User: The target is alpha-galactosidase A from Trichoderma harzianum.

Target sequence: MRIDHLEFKQLRQLRQNIHVVTHPLFDQPLVVKFAEFPWQMPYFEAETTAYEWLDSHGVGPKFIAHLTEAGRVFGFVTEYIDGARFADTGDLAACQEILSRLHSLGIKHGDINKYNFLIREGKAMLVDFEASQRCNEKEELEAEYERLAASLSDTSQRGIPYMDMGDVQ

Starting minibinder sequence: QEEESLFDERLKDSVKDLIKEFAEIDEEIAEELAKMYEKHLKEISKLPEKERSELRAEFLDRLEKLHKRYERKKRRRRRRQ

All structures and outcomes here are computed by a model, not measured in experiments.

What does the binder mutation H67Y do?

Advisor: H67Y is predicted to be tolerated, with no real gain or loss. In the binder's third helix, H67 rests against the target's W39, and tyrosine does the same. Either ring appears able to cover the tryptophan. The starting design remains the running best.

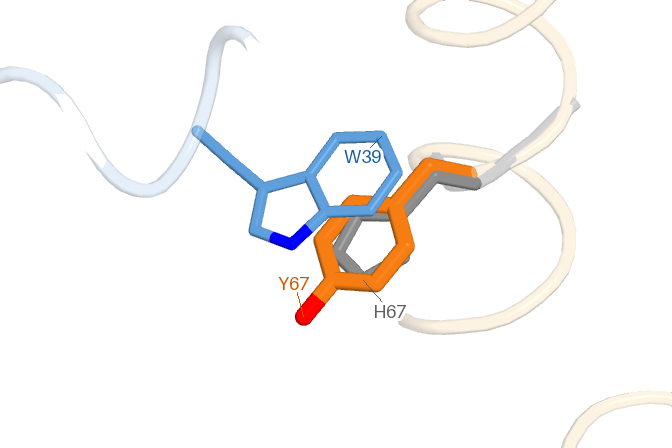
H67Y beside the target's W39, with the old side chain in gray, the new one in orange and target residues in blue. These views use one predicted model apiece and draw its polar contacts as dashes; only those that persist from model to model count as bonds in the text.

User: What about L63F, in the same helix?

Advisor: This design underperforms in silico by a wide margin. The binder's L63 sits against the target's F37 and W39, but with phenylalanine the model cannot place the binder reliably, so there are no new contacts to interpret. A larger, rigid ring may not fit where leucine does. L63 stays.

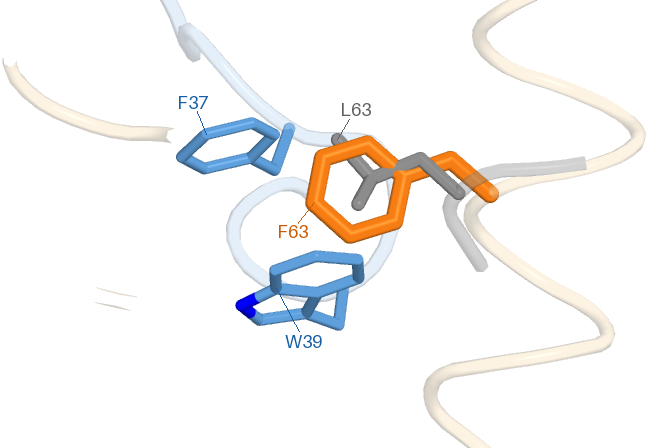
L63F with the target's F37 and W39.

User: How does E64L fare?

Advisor: It is level with the running best by the score. E64, in the third helix, lies against the target's P38, while leucine touches both P38 and W39. A nonpolar side chain suits those rings in principle, but the added contact brings no clear benefit, and the mutation is not kept.

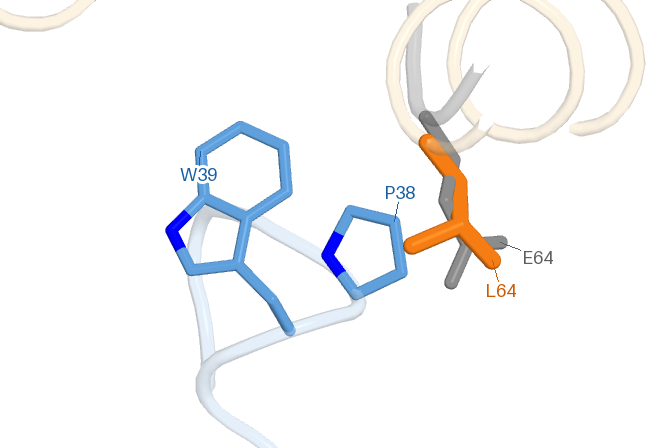
E64L with the target's P38 and W39.

User: And D13E, in the binder's first helix?

Advisor: D13E is expected to leave affinity about where it is. The aspartate only grazes the target's Q16, and the longer glutamate finds no lasting partner. Extending the same negative charge seems to achieve little, so the running best is unchanged.

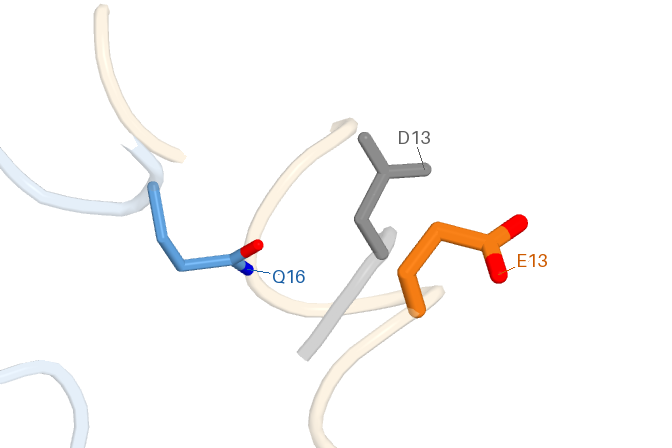
D13E near the target's Q16.

User: What happens with F7L?

Advisor: F7L is predicted to be advantageous. In the first helix, F7 touches only the target's F74, whereas leucine nestles among H5, F34 and F74. Elsewhere, the binder's R10 gains contact with the target's Q16, including a hydrogen bond to its backbone, and the binder's D61 forms a salt bridge with the target's R72. The smaller, branched side chain probably lets the helix settle better against this aromatic patch. This design becomes the running best.

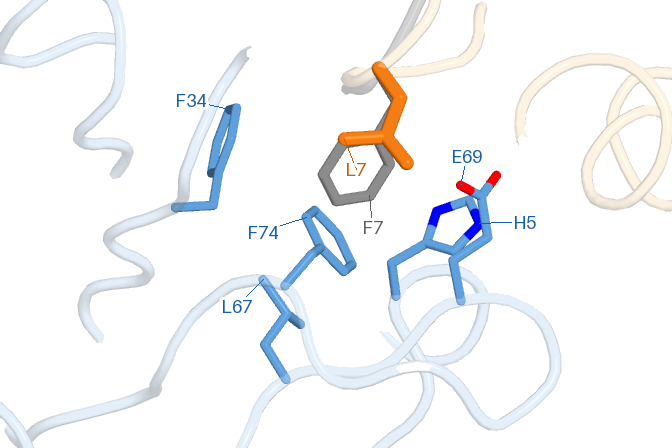
F7L among the target's H5, F34, L67, E69 and F74.

User: What does R10S do on that background?

Advisor: It outperforms the running best in silico. R10, in the first helix, lies along the target's Q16, H19 and F34, hydrogen bonds to the Q16 backbone and forms a salt bridge with E36. Serine keeps just the F34 contact and a hydrogen bond to E36, and the salt bridge from the binder's D61 to the target's R72 also disappears.

The lost contacts do not explain the gain. One possibility is that arginine is too bulky here, while a short polar group fits without strain. R10S is carried forward alongside F7L.

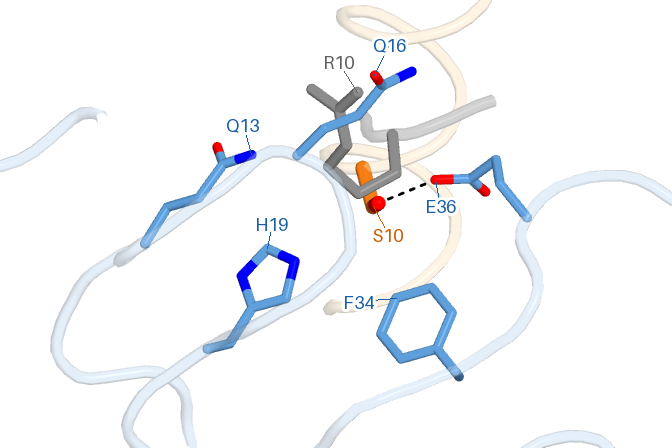
R10S with the target's Q13, Q16, H19, F34 and E36.

User: What if position 7 goes back to phenylalanine, with L7F?

Advisor: The reversal is expected to reduce affinity. L7 contacts the target's H5, F34 and F74, and phenylalanine keeps the latter two but trades H5 for E36. The binder's L11 also picks up the target's F37, while its S14 no longer rests against E36. Leucine is thus favored with either arginine or serine at position 10, which suggests that its shape suits the site. L7 stays.

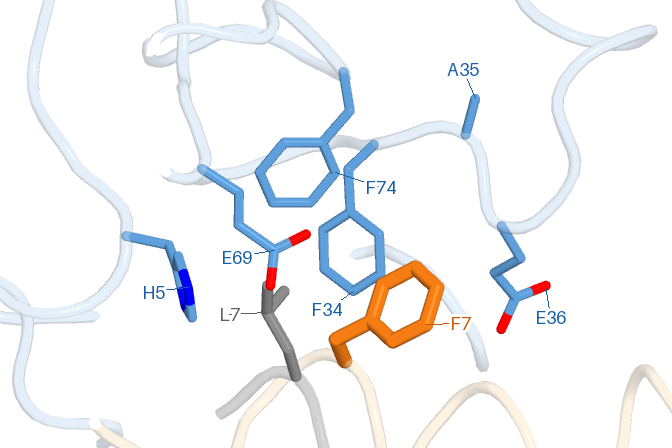
L7F with the target's H5, F34, E36, E69 and F74.

User: How about L18M, farther along the first helix?

Advisor: L18M is inferior by the score. Both side chains lie against the target's F37 and W39. Around them, the binder's L11 and L60 gain contact with F37 and its E64 with W39, while its R56 stops resting against the target's E69. These shifts offer no clear cause, though flexible methionine may brace the two rings less firmly than branched leucine. The running best keeps L18.

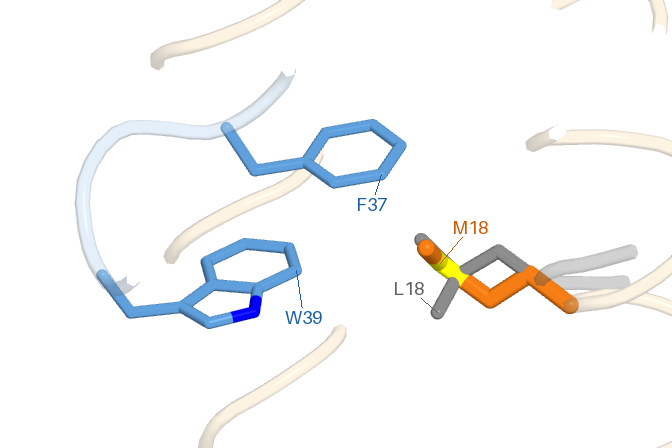
L18M against the target's F37 and W39.

User: What does S10D do?

Advisor: S10D is predicted to be tolerated, without being an improvement. Serine touches the target's F34 and hydrogen bonds to E36. Aspartate keeps the F34 contact, rests against Q16 and H19, and hydrogen bonds with Q13, Q16, N17 and H19. The binder's L6 also reaches the target's V32.

However, the new carboxylate sits close to the negatively charged E36, and repulsion may cancel what the network adds. The tie fits the idea that this position favors short polar side chains. S10 is retained.

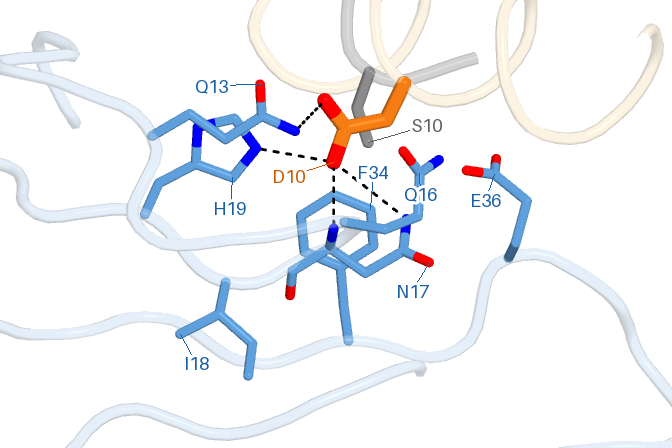
S10D with the target's Q13, Q16, N17, H19, F34 and E36.

User: And E64K?

Advisor: In silico, it performs much like the running best. Lysine lies against the target's P38 just as glutamate does. Since acidic, basic and nonpolar residues fare alike here, the contact probably needs little more than the carbon portion of a side chain. E64 stays.

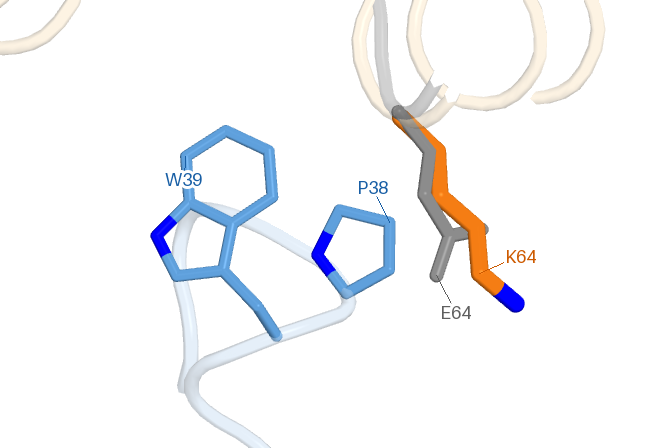
E64K near the target's P38 and W39.

User: What comes of D13N?

Advisor: This mutation is expected to enhance affinity. In the running best, D13 only brushes the target's Q13, whereas asparagine hydrogen bonds to it. The binder's L6 also gains contact with the target's V21 and V32, and its S10 hydrogen bonds to H19, although its R56 no longer rests against E69.

Asparagine is about the size of aspartate, but is neutral and can donate hydrogen bonds. Given that glutamate made no difference, the amide probably matters more than reach. D13N joins F7L and R10S in the running best.

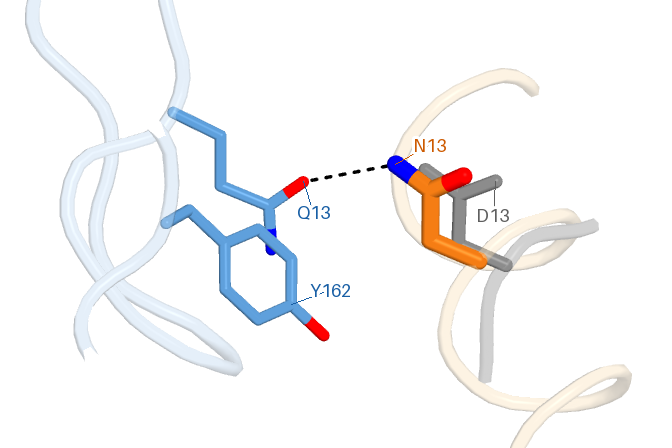
D13N with the target's Q13 and Y162.

User: What about K50M, in a binder loop?

Advisor: No real change in affinity is predicted. Lysine makes only glancing contact with the target's L6, and so does methionine. The position seems too peripheral for a nonpolar side chain to help, and the mutation is set aside.

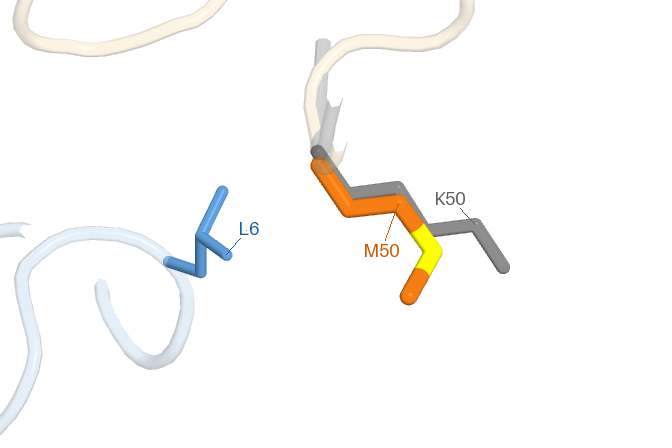
K50M near the target's L6.

User: Does E58R make a difference?

Advisor: By the score, the two designs are about equal. Position 58 is in the third helix, and neither glutamate nor arginine holds a contact with the target, which probably explains why reversing the charge matters so little. E58 stays.

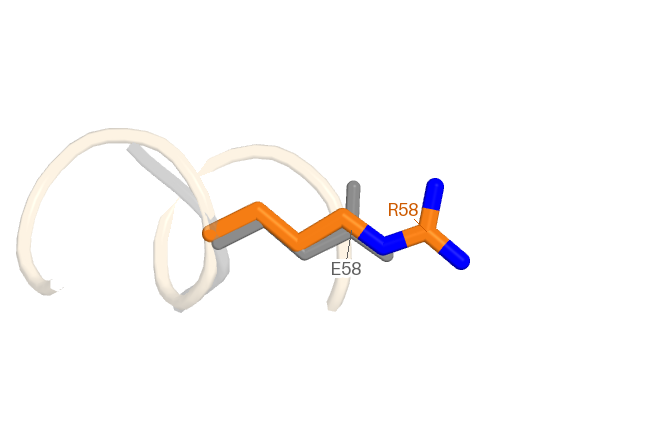
E58R, with no target residue close enough to be drawn.

User: How does L11F turn out?

Advisor: L11F is predicted to be damaging. In the first helix, L11 rests against the target's E36. Phenylalanine keeps that contact, reaches F37 and hydrogen bonds to E36 through its own backbone, while the binder's R56 settles against E69 again.

But the binder's N13 loses its hydrogen bond to the target's Q13, its L6 leaves V21, and its S14 no longer lies against E36. The bulkier ring may nudge the helix out of position, costing more than it adds. L11 is kept.

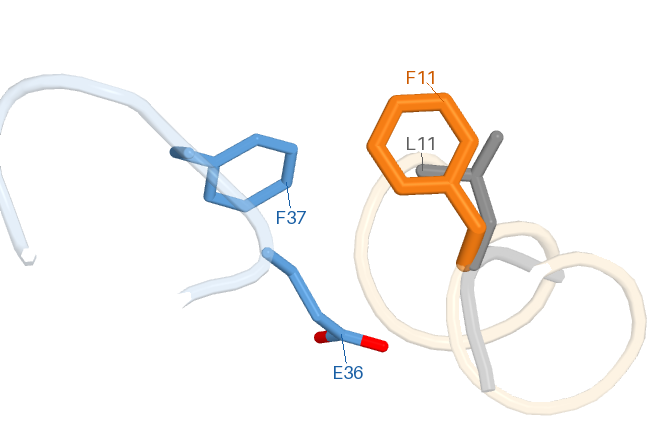
L11F with the target's E36 and F37.

User: And L6W on the binder?

Advisor: This design neither outperforms nor underperforms in silico. The binder's L6, in the first helix, touches the target's Q10, H19, V21, V32 and F34. Tryptophan gives up H19 and V21 but reaches H5 and hydrogen bonds to its backbone. Meanwhile, the binder's L7 loses contact with the target's E69, its S10 with F34, and its N13 no longer bonds to Q13. Gains and losses appear to balance, so the running best stands.

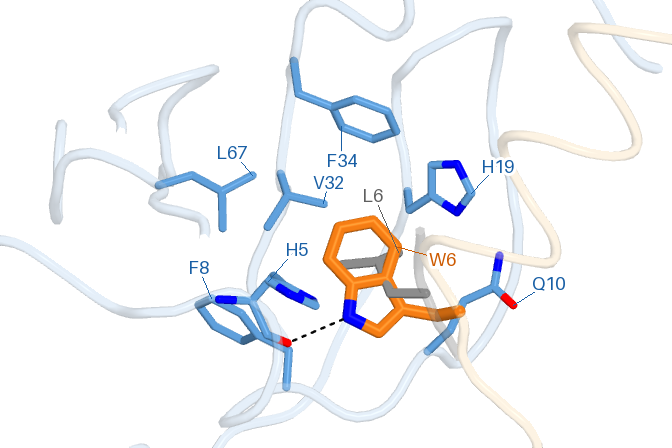
L6W among the target's H5, Q10, H19, V32 and F34.

User: What does R77A do?

Advisor: It is predicted to be tolerated and essentially neutral. R77 lies late in the third helix and has no stable contact with the target, nor does alanine. The arginine seems to contribute little to the interface, and the mutation is not adopted.

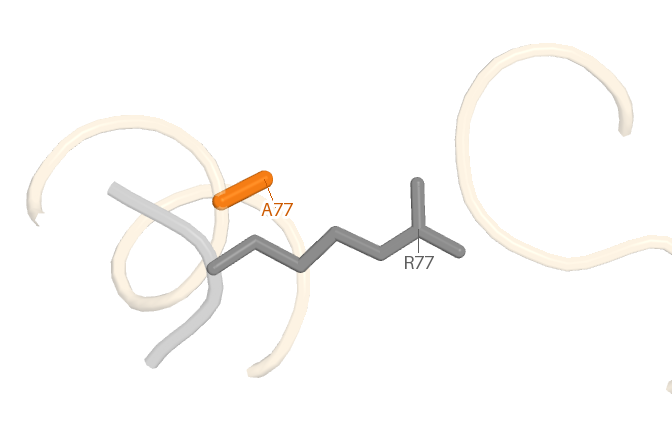
R77A, with no target residue near enough to be shown.

User: What about F22Y?

Advisor: Predicted affinity stays about the same. F22, in the first helix, has no persistent target contact, and tyrosine just skims the target's W39. The binder's L60 also gains contact with F37. The added hydroxyl forms no hydrogen bond with the target and seems to offer little, so F22 stays.

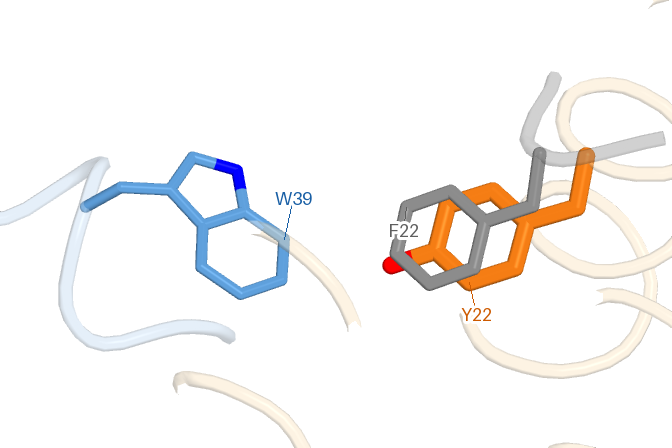
F22Y near the target's W39.

User: Which design is best overall, and what does this target want from a binder?

Advisor: The best design carries F7L, R10S and D13N, all in the first helix. It is far superior to the start by the score, and its interface is predicted with confidence.

Final sequence: QEEESLLDESLKNSVKDLIKEFAEIDEEIAEELAKMYEKHLKEISKLPEKERSELRAEFLDRLEKLHKRYERKKRRRRRRQ

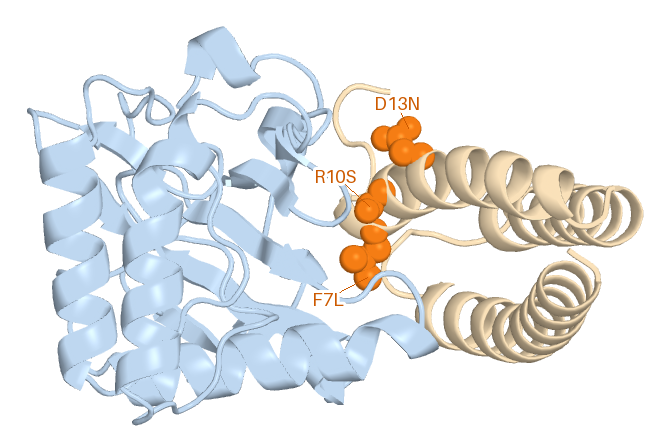
The whole final complex, with the target in pale blue, the binder in pale orange and the side chains that differ from the start as orange spheres.

The predictions favor leucines against two largely nonpolar patches. The binder's L6 and L7 cover the region around the target's V21, V32, F34 and F74, while its L18 and L63 meet F37 and W39. Tryptophan is tolerated at position 6, as is either histidine or tyrosine at 67, beside W39.

Between the patches, they favor short polar side chains. The binder's S10 hydrogen bonds to the target's H19 and E36, with aspartate a comparable alternative, and its neutral N13 bonds to Q13, doing better than aspartate.

Other modelled contacts are worth preserving, though no mutation tests them. The binder's S14 hydrogen bonds to the target's E36, D17 to Y162 and S53 to E69. Its E3 and R56 form salt bridges with the target's K9 and E69, respectively, and its L60 rests against P38. Binder positions 22, 50, 58, 64 and 77 are indifferent to the substitutions tried.

The predictions argue against arginine at binder position 10, methionine at 18, and phenylalanine in place of leucine at 7, 11 and especially 63. On this surface, they favor a close fit over added bulk or a longer list of contacts.